The target is an XRE family transcriptional regulator from Catellatospora, and this is its sequence: MPSRQMPHFAERYNRLVEAIRPGGVRQTDELVARAVEVSAQYIGMLRTGKRANPSHGLLRRIAAHFGVDVAYFLDPARAAAIDGELELLGALRDARVRRVAYRLTGLSPASLDLAAEVVERLRALEGLYDDQ

The binder is a nanobody, which starts out like this: QVQLVESGGGLVQAGGSLRLSCAASGRTDSIYSMGWFRQAPGKEREFVAVVFLSDGFTDYAHSVKGRFTISRDNAKNTVYLQMNSLKPEDTAVYYCAVDLDDDDDTPDHYWGQGTQVTVSS

Folding the sequences together gives this model.
Amino acid sequence: MPSRQMPHFAERYNRLVEAIRPGGVRQTDELVARAVEVSAQYIGMLRTGKRANPSHGLLRRIAAHFGVDVAYFLDPARAAAIDGELELLGALRDARVRRVAYRLTGLSPASLDLAAEVVERLRALEGLYDDQ
Amino acid sequence: QVQLVESGGGLVQAGGSLRLSCAASGRTDSIYSMGWFRQAPGKEREFVAVVFLSDGFTDYAHSVKGRFTISRDNAKNTVYLQMNSLKPEDTAVYYCAVDLDDDDDTPDHYWGQGTQVTVSS
Repeated sequence: MPSRQMPHFAERYNRLVEAIRPGGVRQTDELVARAVEVSAQYIGMLRTGKRANPSHGLLRRIAAHFGVDVAYFLDPARAAAIDGELELLGALRDARVRRVAYRLTGLSPASLDLAAEVVERLRALEGLYDDQ
Repeated sequence: QVQLVESGGGLVQAGGSLRLSCAASGRTDSIYSMGWFRQAPGKEREFVAVVFLSDGFTDYAHSVKGRFTISRDNAKNTVYLQMNSLKPEDTAVYYCAVDLDDDDDTPDHYWGQGTQVTVSS
């Protein structure tokens, strides 16, 4: 039987490293390797795609280290949902973005729609064109 | 589900050699990798060496490259760590570790009881 391959592992792993920084510390290969009890070189090989066959036990330990469901690595639909949450977490690292988000709570649906329109216009003026 | 029996530790002078053994029994058909970690007093457990059973790939901690060699005997489900040119900083309890590759809820990362290696100057 061929070894199980996880061709999207590197992409998903790198998204976790970018979005989630326990203690505000960059998640280096050495730091993660100590937490999940493997070599730093092996973490680097998985991170760069030189190997794509992590064991299920390793996947669970990585998921636990970052505080995500192991389904992030195993289920494409769950991965897509979690990727959206990771993008939001990254955006909320800016305290000014967080402050605006807090000020939106409690607004009516109509007011939230208007606020969204204003934000889209500001983004367009700054050249920030994203899919909706 | 997997039992690990370590042997080969002991007291040795700096510059000497030891060979550690770890025999696996039980559900060995799911073993993905076998390797060694070590823990010195007051320090965190650290990686030493690993071999992947599917393709024989080996990897070593930087501190032991060129001095230690991991090997295995498939017929006996046994892994060995040949430790040459030993230094006092190699003094630690050495643990055999096994990773399994299956979907069960059972533990998938197993540890031996450890064997003491002491390197005197």

Every structure and every verdict on binding here is computed, and none is measured. Residues are numbered sequentially along each chain, not by an antibody scheme.

The site spans helices and loops of the target, and much of it is basic. The binder's D55, D99, D103 and D108 form salt bridges with the target's R51, R61, R4 and R60, respectively. In CDR2, the binder's F52 and F57 lie against the target's Y42 and M45. The framework joins in too, with F37 and W111 on the target's acidic E37, and F47 on its S39. This starting design is the current lead until a variant beats it.

We begin in the binder's CDR3, with D to I at position 101. The aspartate rests on the target's S55 and hydrogen-bonds to its H56. What results is predicted to be a far looser binder than the current lead. The variant has no reliable placement on the target, so there are no new contacts to read. Isoleucine removes both charge and side-chain hydrogen bonding, which this polar patch probably needs.

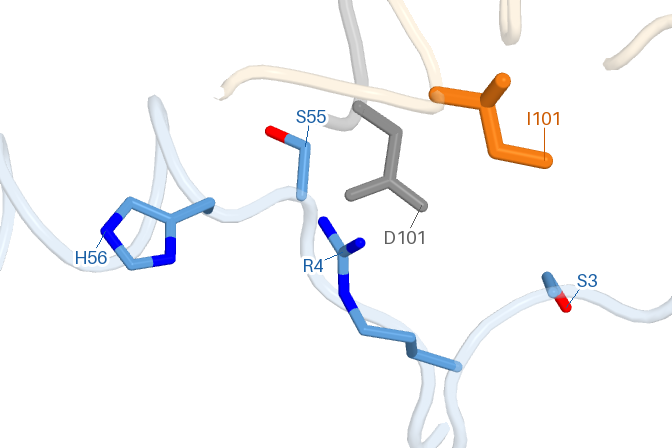
D to I at position 101, with the old side chain in gray, the new one in orange, and the target's S3, R4, S55 and H56 in blue. Here and below, any dashes link polar atoms that lie close in one sampled model; the description keeps to bonds found in a majority of the models.

Next is F to W at position 52, where the binder's ring lies against the target's Y42. Once tryptophan is in the sequence, affinity is expected to be lower, and we keep phenylalanine. How the variant would sit is uncertain, though the larger double ring may fit poorly beside that tyrosine.

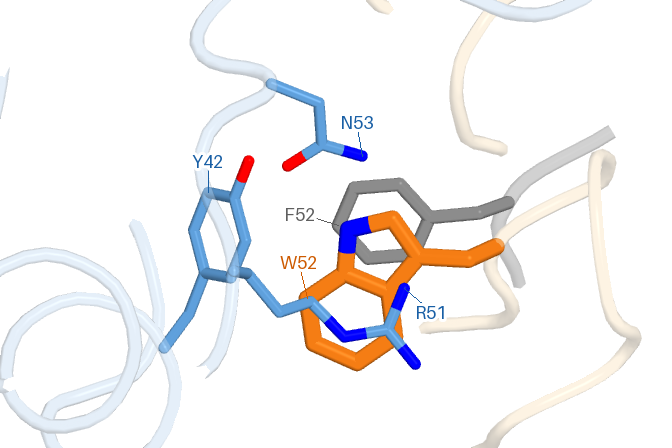
F to W at position 52, beside the target's Y42, R51 and N53.

Now take D to L at both positions 101 and 108. The binder's D101 meets the target's S55 and H56, while D108 sits on the target's G57, hydrogen-bonds to its backbone and pairs with R60. With these leucines, the modelled hold on the target loosens sharply, and no trustworthy complex emerges. Stripping acids from a loop that faces arginines is a plausible cause, but we cannot divide the blame between the substitutions.

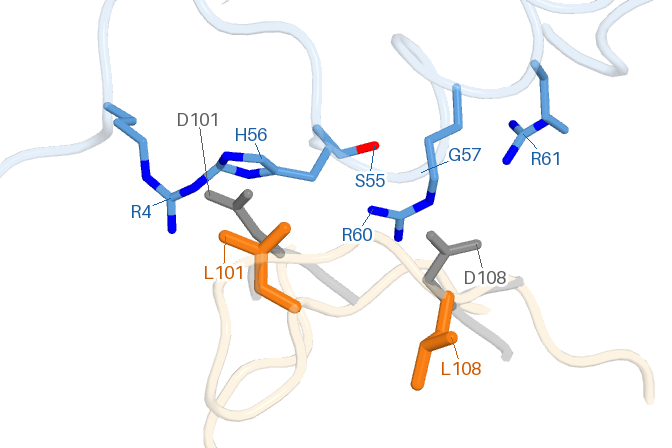
D to L at positions 101 and 108, laid onto the earlier design's pose, with the target's R4, S55, H56, G57, R60 and R61.

One residue along, we have H to R at position 109, where the histidine leans on the target's R61. This yields a binder predicted to grip much more firmly, and it becomes the current lead. R109 lies against the target's E37 and hydrogen-bonds to its backbone, despite the like charge of R61 nearby. The binder's R45 gains a salt bridge to that glutamate as W111 loses touch with it, and the binder's D108 switches its salt bridge from the target's R60 to R61. Better polar pairing around the target's E37 seems to outweigh any repulsion.

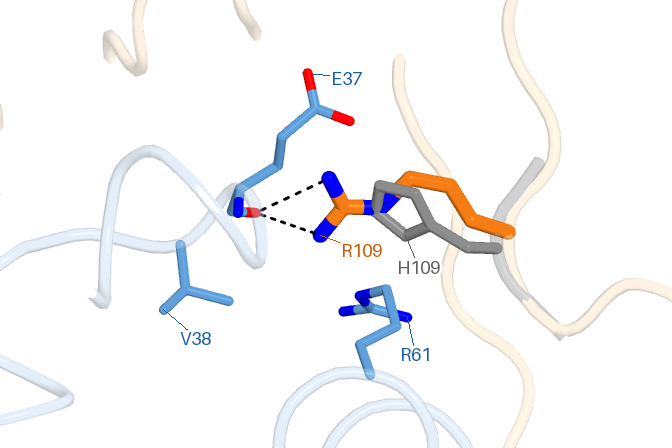
H to R at position 109, with the target's E37, V38 and R61.

Back in CDR2, consider F to Y at position 52, the ring against the target's Y42. If we apply this substitution, predicted binding goes up, so Y52 joins R109 in the current lead. The tyrosine touches the same partner, and the contacts do not explain the gain. A single ring with a polar tip may simply suit this spot.

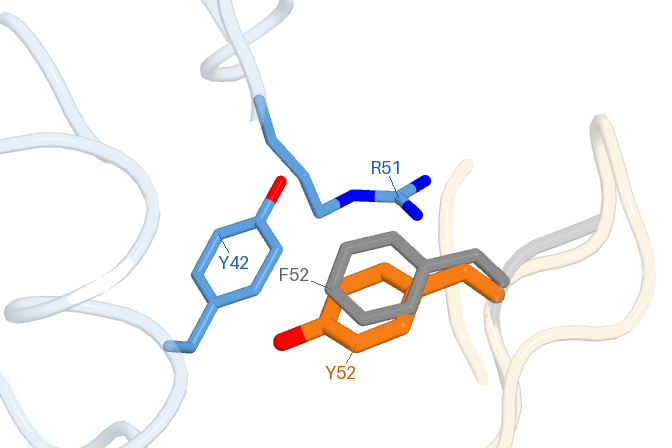
F to Y at position 52, with the target's Y42 and R51.

Then comes D to S at position 59, where the aspartate hydrogen-bonds to the target's S39 and rests against Q41. The resulting variant is computed to be a looser binder than the current lead, so D59 stays. Yet serine hydrogen-bonds to both those residues, and the binder's F57 gains contact with the target's Q41. The contacts leave the loss unexplained, though giving up negative charge may be costly on such a basic site.

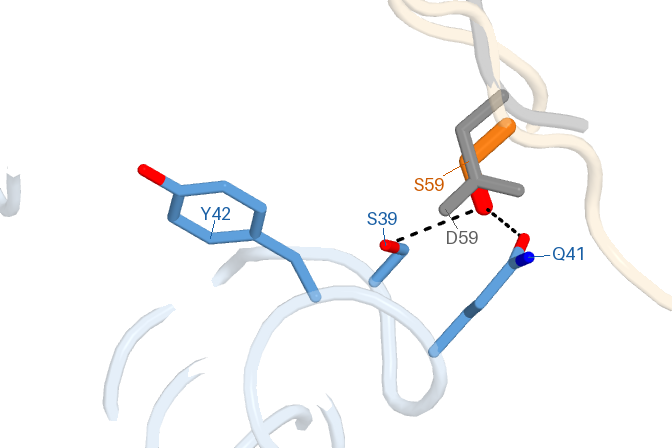
D to S at position 59, with the target's S39, Q41 and Y42.

What about T to P at position 106, where the threonine only grazes the target's R60? With proline in the sequence, expected affinity is about the same, and the current lead stands. Proline makes no lasting contact, and the binder's D101 loses its hydrogen bond to the target's H56, which suggests that this particular bond is dispensable.

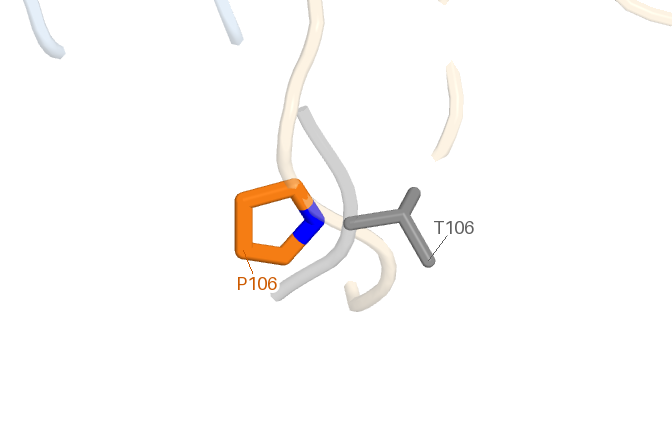
T to P at position 106, with no target residue near enough to draw.

The next variant combines Y to D at position 32, in CDR1, with R to K at position 109. The tyrosine hydrogen-bonds to the target's Y42 and the backbone of N53, and rests on S55; the arginine engages the target's E37. With this pair, the predicted hold is essentially unchanged, and the variant is set aside. Lysine reproduces the arginine's contacts, while aspartate keeps only the target's S55. The binder's D108 regains its salt bridge to the target's R60, and D103 loses a hydrogen bond to the target's H56, so gains and losses may cancel.

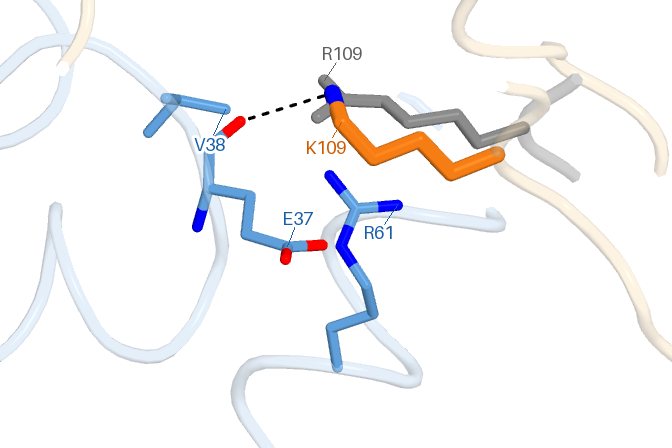
R to K at position 109, with the target's E37, V38 and R61.

Another pair is D to E at position 29 and D to W at position 108. The binder's D29 just brushes the target's M1, whereas D108 sits on the target's G57 and forms a salt bridge with R61. Together they yield a binder modelled to grip far less firmly, with no dependable bound arrangement. I suspect position 108, where a bulky neutral ring replaces a closely seated acid, but neither substitution is tested alone.

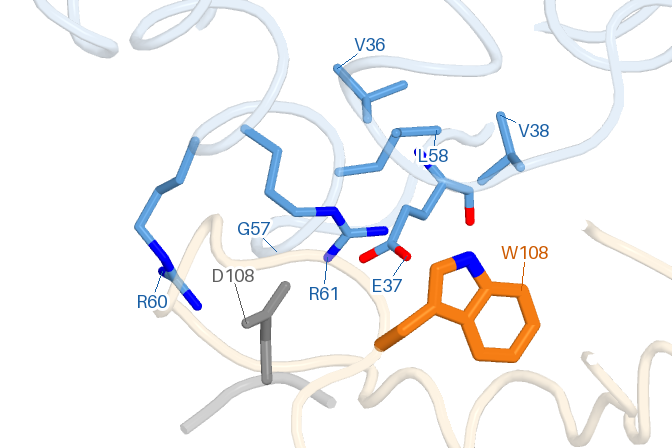
D to W at position 108, laid onto the earlier design's pose, with target residues including E37, G57, R60 and R61.

Now consider T to W at position 106, again replacing the threonine that skims the target's R60. If tryptophan goes here, computed binding stays about flat, and threonine is retained. The ring does settle against that arginine, but the binder's R109 stops packing against the target's E37, perhaps offsetting any benefit.

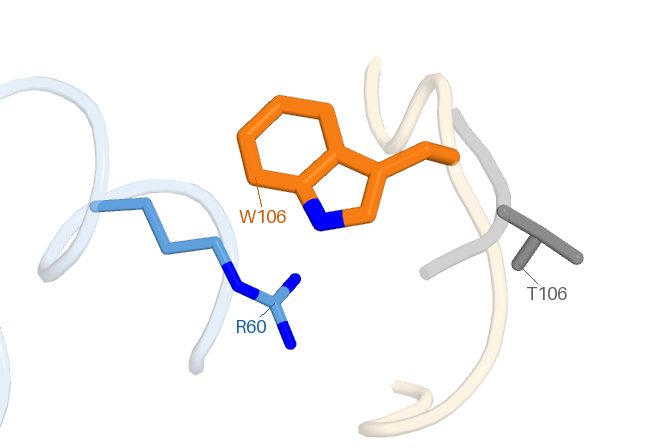
T to W at position 106, with the target's R60.

We turn to Y to S at position 32 together with Y to M at position 52. Both tyrosines contact the target's Y42, and the first also reaches its N53 and S55. The result is a looser predicted binder than the current lead. Serine hardly reaches the target's S55, while methionine still lies on its Y42. A flexible chain may be a poor substitute for a ring there, although this variant cannot separate the two effects.

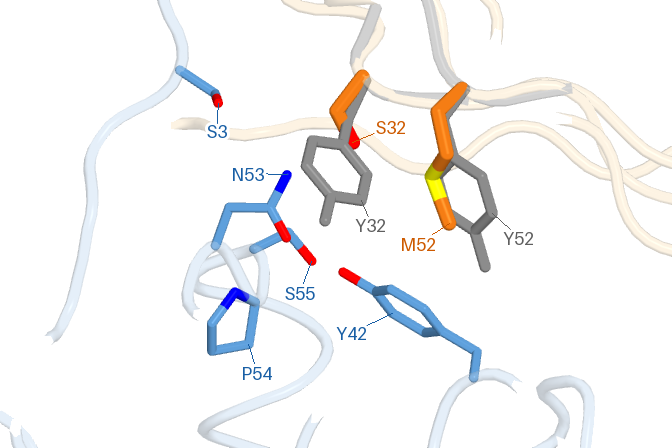
Y to S at position 32 and Y to M at position 52, with target residues including Y42, N53 and S55.

Y to M at position 52 appears again, now with D to S at position 101. In the current lead, Y52 lies on the target's Y42, and D101 hydrogen-bonds to the target's S3 and H56 and touches S55. Once both are in the sequence, modelled affinity is lower, so neither is kept. Methionine retains the tyrosine's partner, but serine makes only glancing contacts. The binder's F47 picks up the target's V38, while D103 loses its bond to the target's H56. Methionine is common to this setback and the previous one, though losing the acid could matter too.

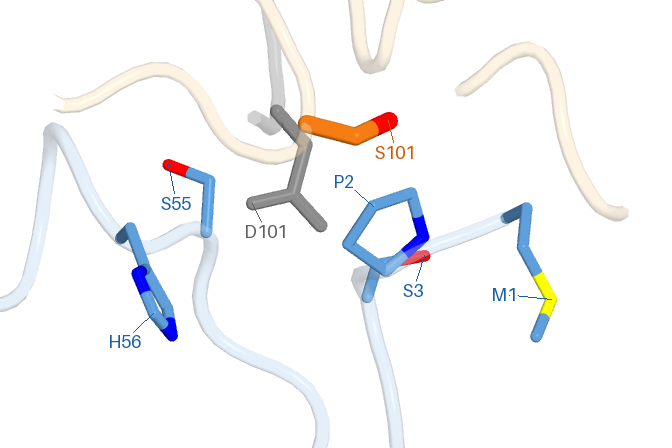
D to S at position 101, with the target's M1, P2, S3, S55 and H56.

Here is Y to D at position 32 by itself, replacing the tyrosine that meets the target's Y42, N53 and S55. With this substitution, the computed hold hardly changes, and the current lead remains. Aspartate keeps only the target's S55, and the binder's D108 shifts from the target's R61 to R60. The binder's D103 loses its bond to the target's H56, and R109 its packing on the target's E37. Apparently the tyrosine's hydrogen bonds can be spared.

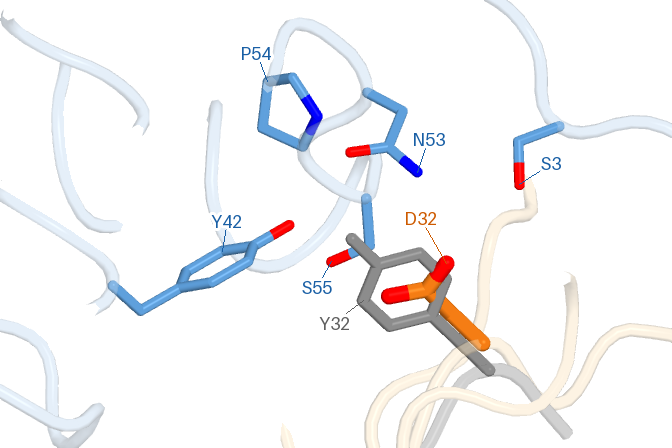
Y to D at position 32, with target residues including Y42, N53 and S55.

Y to N at position 32 puts those same tyrosine contacts at stake. It yields a binder expected to grip about as firmly as the current lead, and is not adopted. Asparagine also touches only the target's S55, with the same losses at the binder's D103 and R109. Charge therefore seems to matter little at this position.

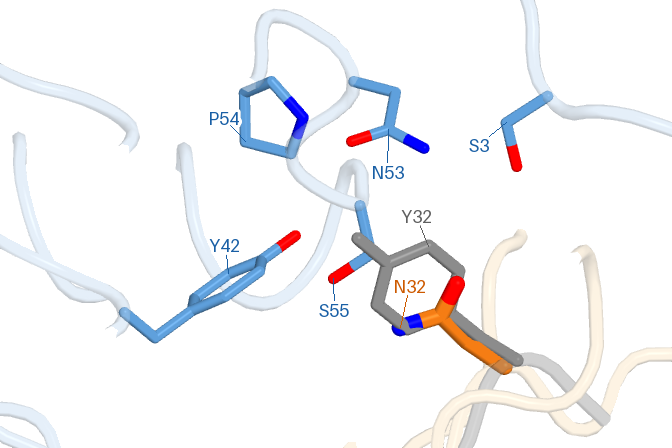
Y to N at position 32, with target residues including Y42, N53 and S55.

In CDR3, D to N at position 104 neutralizes an aspartate that scarcely reaches the target's R60. If we make this substitution, predicted binding stays roughly level, so D104 remains. Asparagine has no persistent partner, suggesting that an acid on the fringe contributes little.

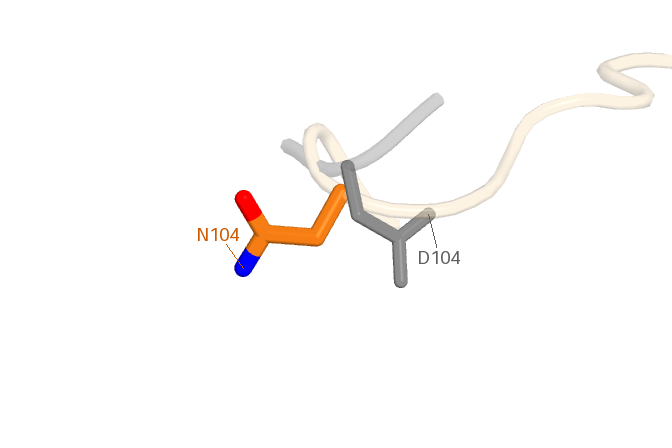
D to N at position 104, with no target residue close enough to show.

Now Y to D at position 32 comes with F to W at position 57. The tyrosine contacts the target's Y42, N53 and S55, and the phenylalanine its M45 and R51. What results is predicted to be a tighter binder, and both substitutions enter the current lead. D32 keeps just the target's S55, but W57 spreads across the target's Q41, Y42, M45 and R51. The binder's D101 gains a salt bridge to the target's R4, D108 trades its salt bridge with the target's R61 for packing and a backbone hydrogen bond, and D103 loses its bond to the target's H56. Since D32 alone makes little difference, the broader ring probably supplies the gain.

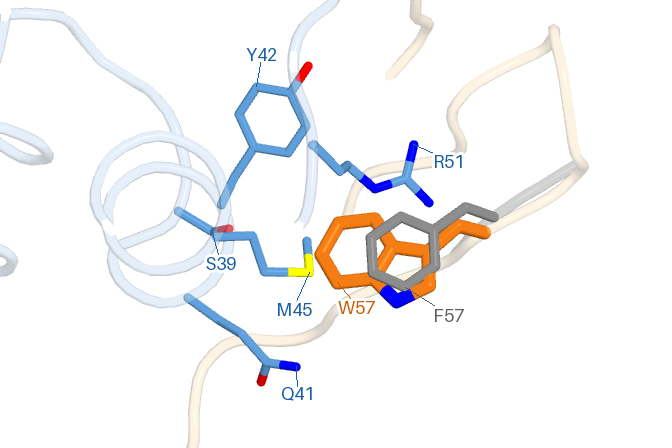
F to W at position 57, with the target's S39, Q41, Y42, M45 and R51.

Consider L to W at position 53 with D to S at position 105, where neither original residue has a steady partner on the target. Once these are in the sequence, expected affinity is about unchanged, and neither is carried forward. Tryptophan finds no stable contact either, and serine adds a backbone hydrogen bond with the target's R60 that seems to bring little.

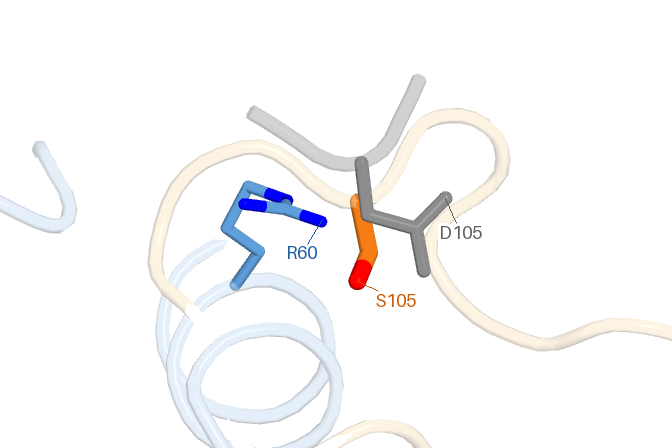
D to S at position 105, with the target's R60.

The best design overall thus carries Y to D at position 32, F to Y at 52, F to W at 57 and H to R at 109. It has a confidently modelled interface and is predicted to bind far better than the start. Its sequence is: QVQLVESGGGLVQAGGSLRLSCAASGRTDSIDSMGWFRQAPGKEREFVAVVYLSDGWTDYAHSVKGRFTISRDNAKNTVYLQMNSLKPEDTAVYYCAVDLDDDDDTPDRYWGQGTQVTVSS

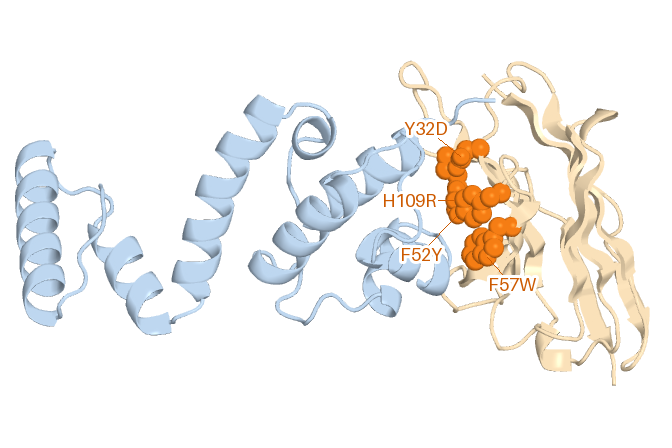
The whole final complex, with the target in pale blue, the binder in pale orange, and side chains that differ from the start as orange spheres.

So what does this target want? The predictions favor acids facing its arginines, with the binder's D55, D99 and D101 meeting the target's R51, R61 and R4, and D108 seated on the target's G57 and R61. Near the target's E37 they favor a long positive side chain at binder position 109, arginine or probably lysine, alongside the framework's F37, R45 and W111. Over the target's Y42 and M45, they favor aromatic rings matched to the space, tyrosine at binder position 52 and tryptophan at 57. Facing the target's S39, aspartate at 59 does better than serine.

Binder positions 32, 53, 104, 105 and 106 look tolerant but offer little. The predictions argue against tryptophan at 52, and probably methionine too. Above all, they argue against hydrophobic replacements for the binder's D101 or D108, since every variant carrying one fares far worse.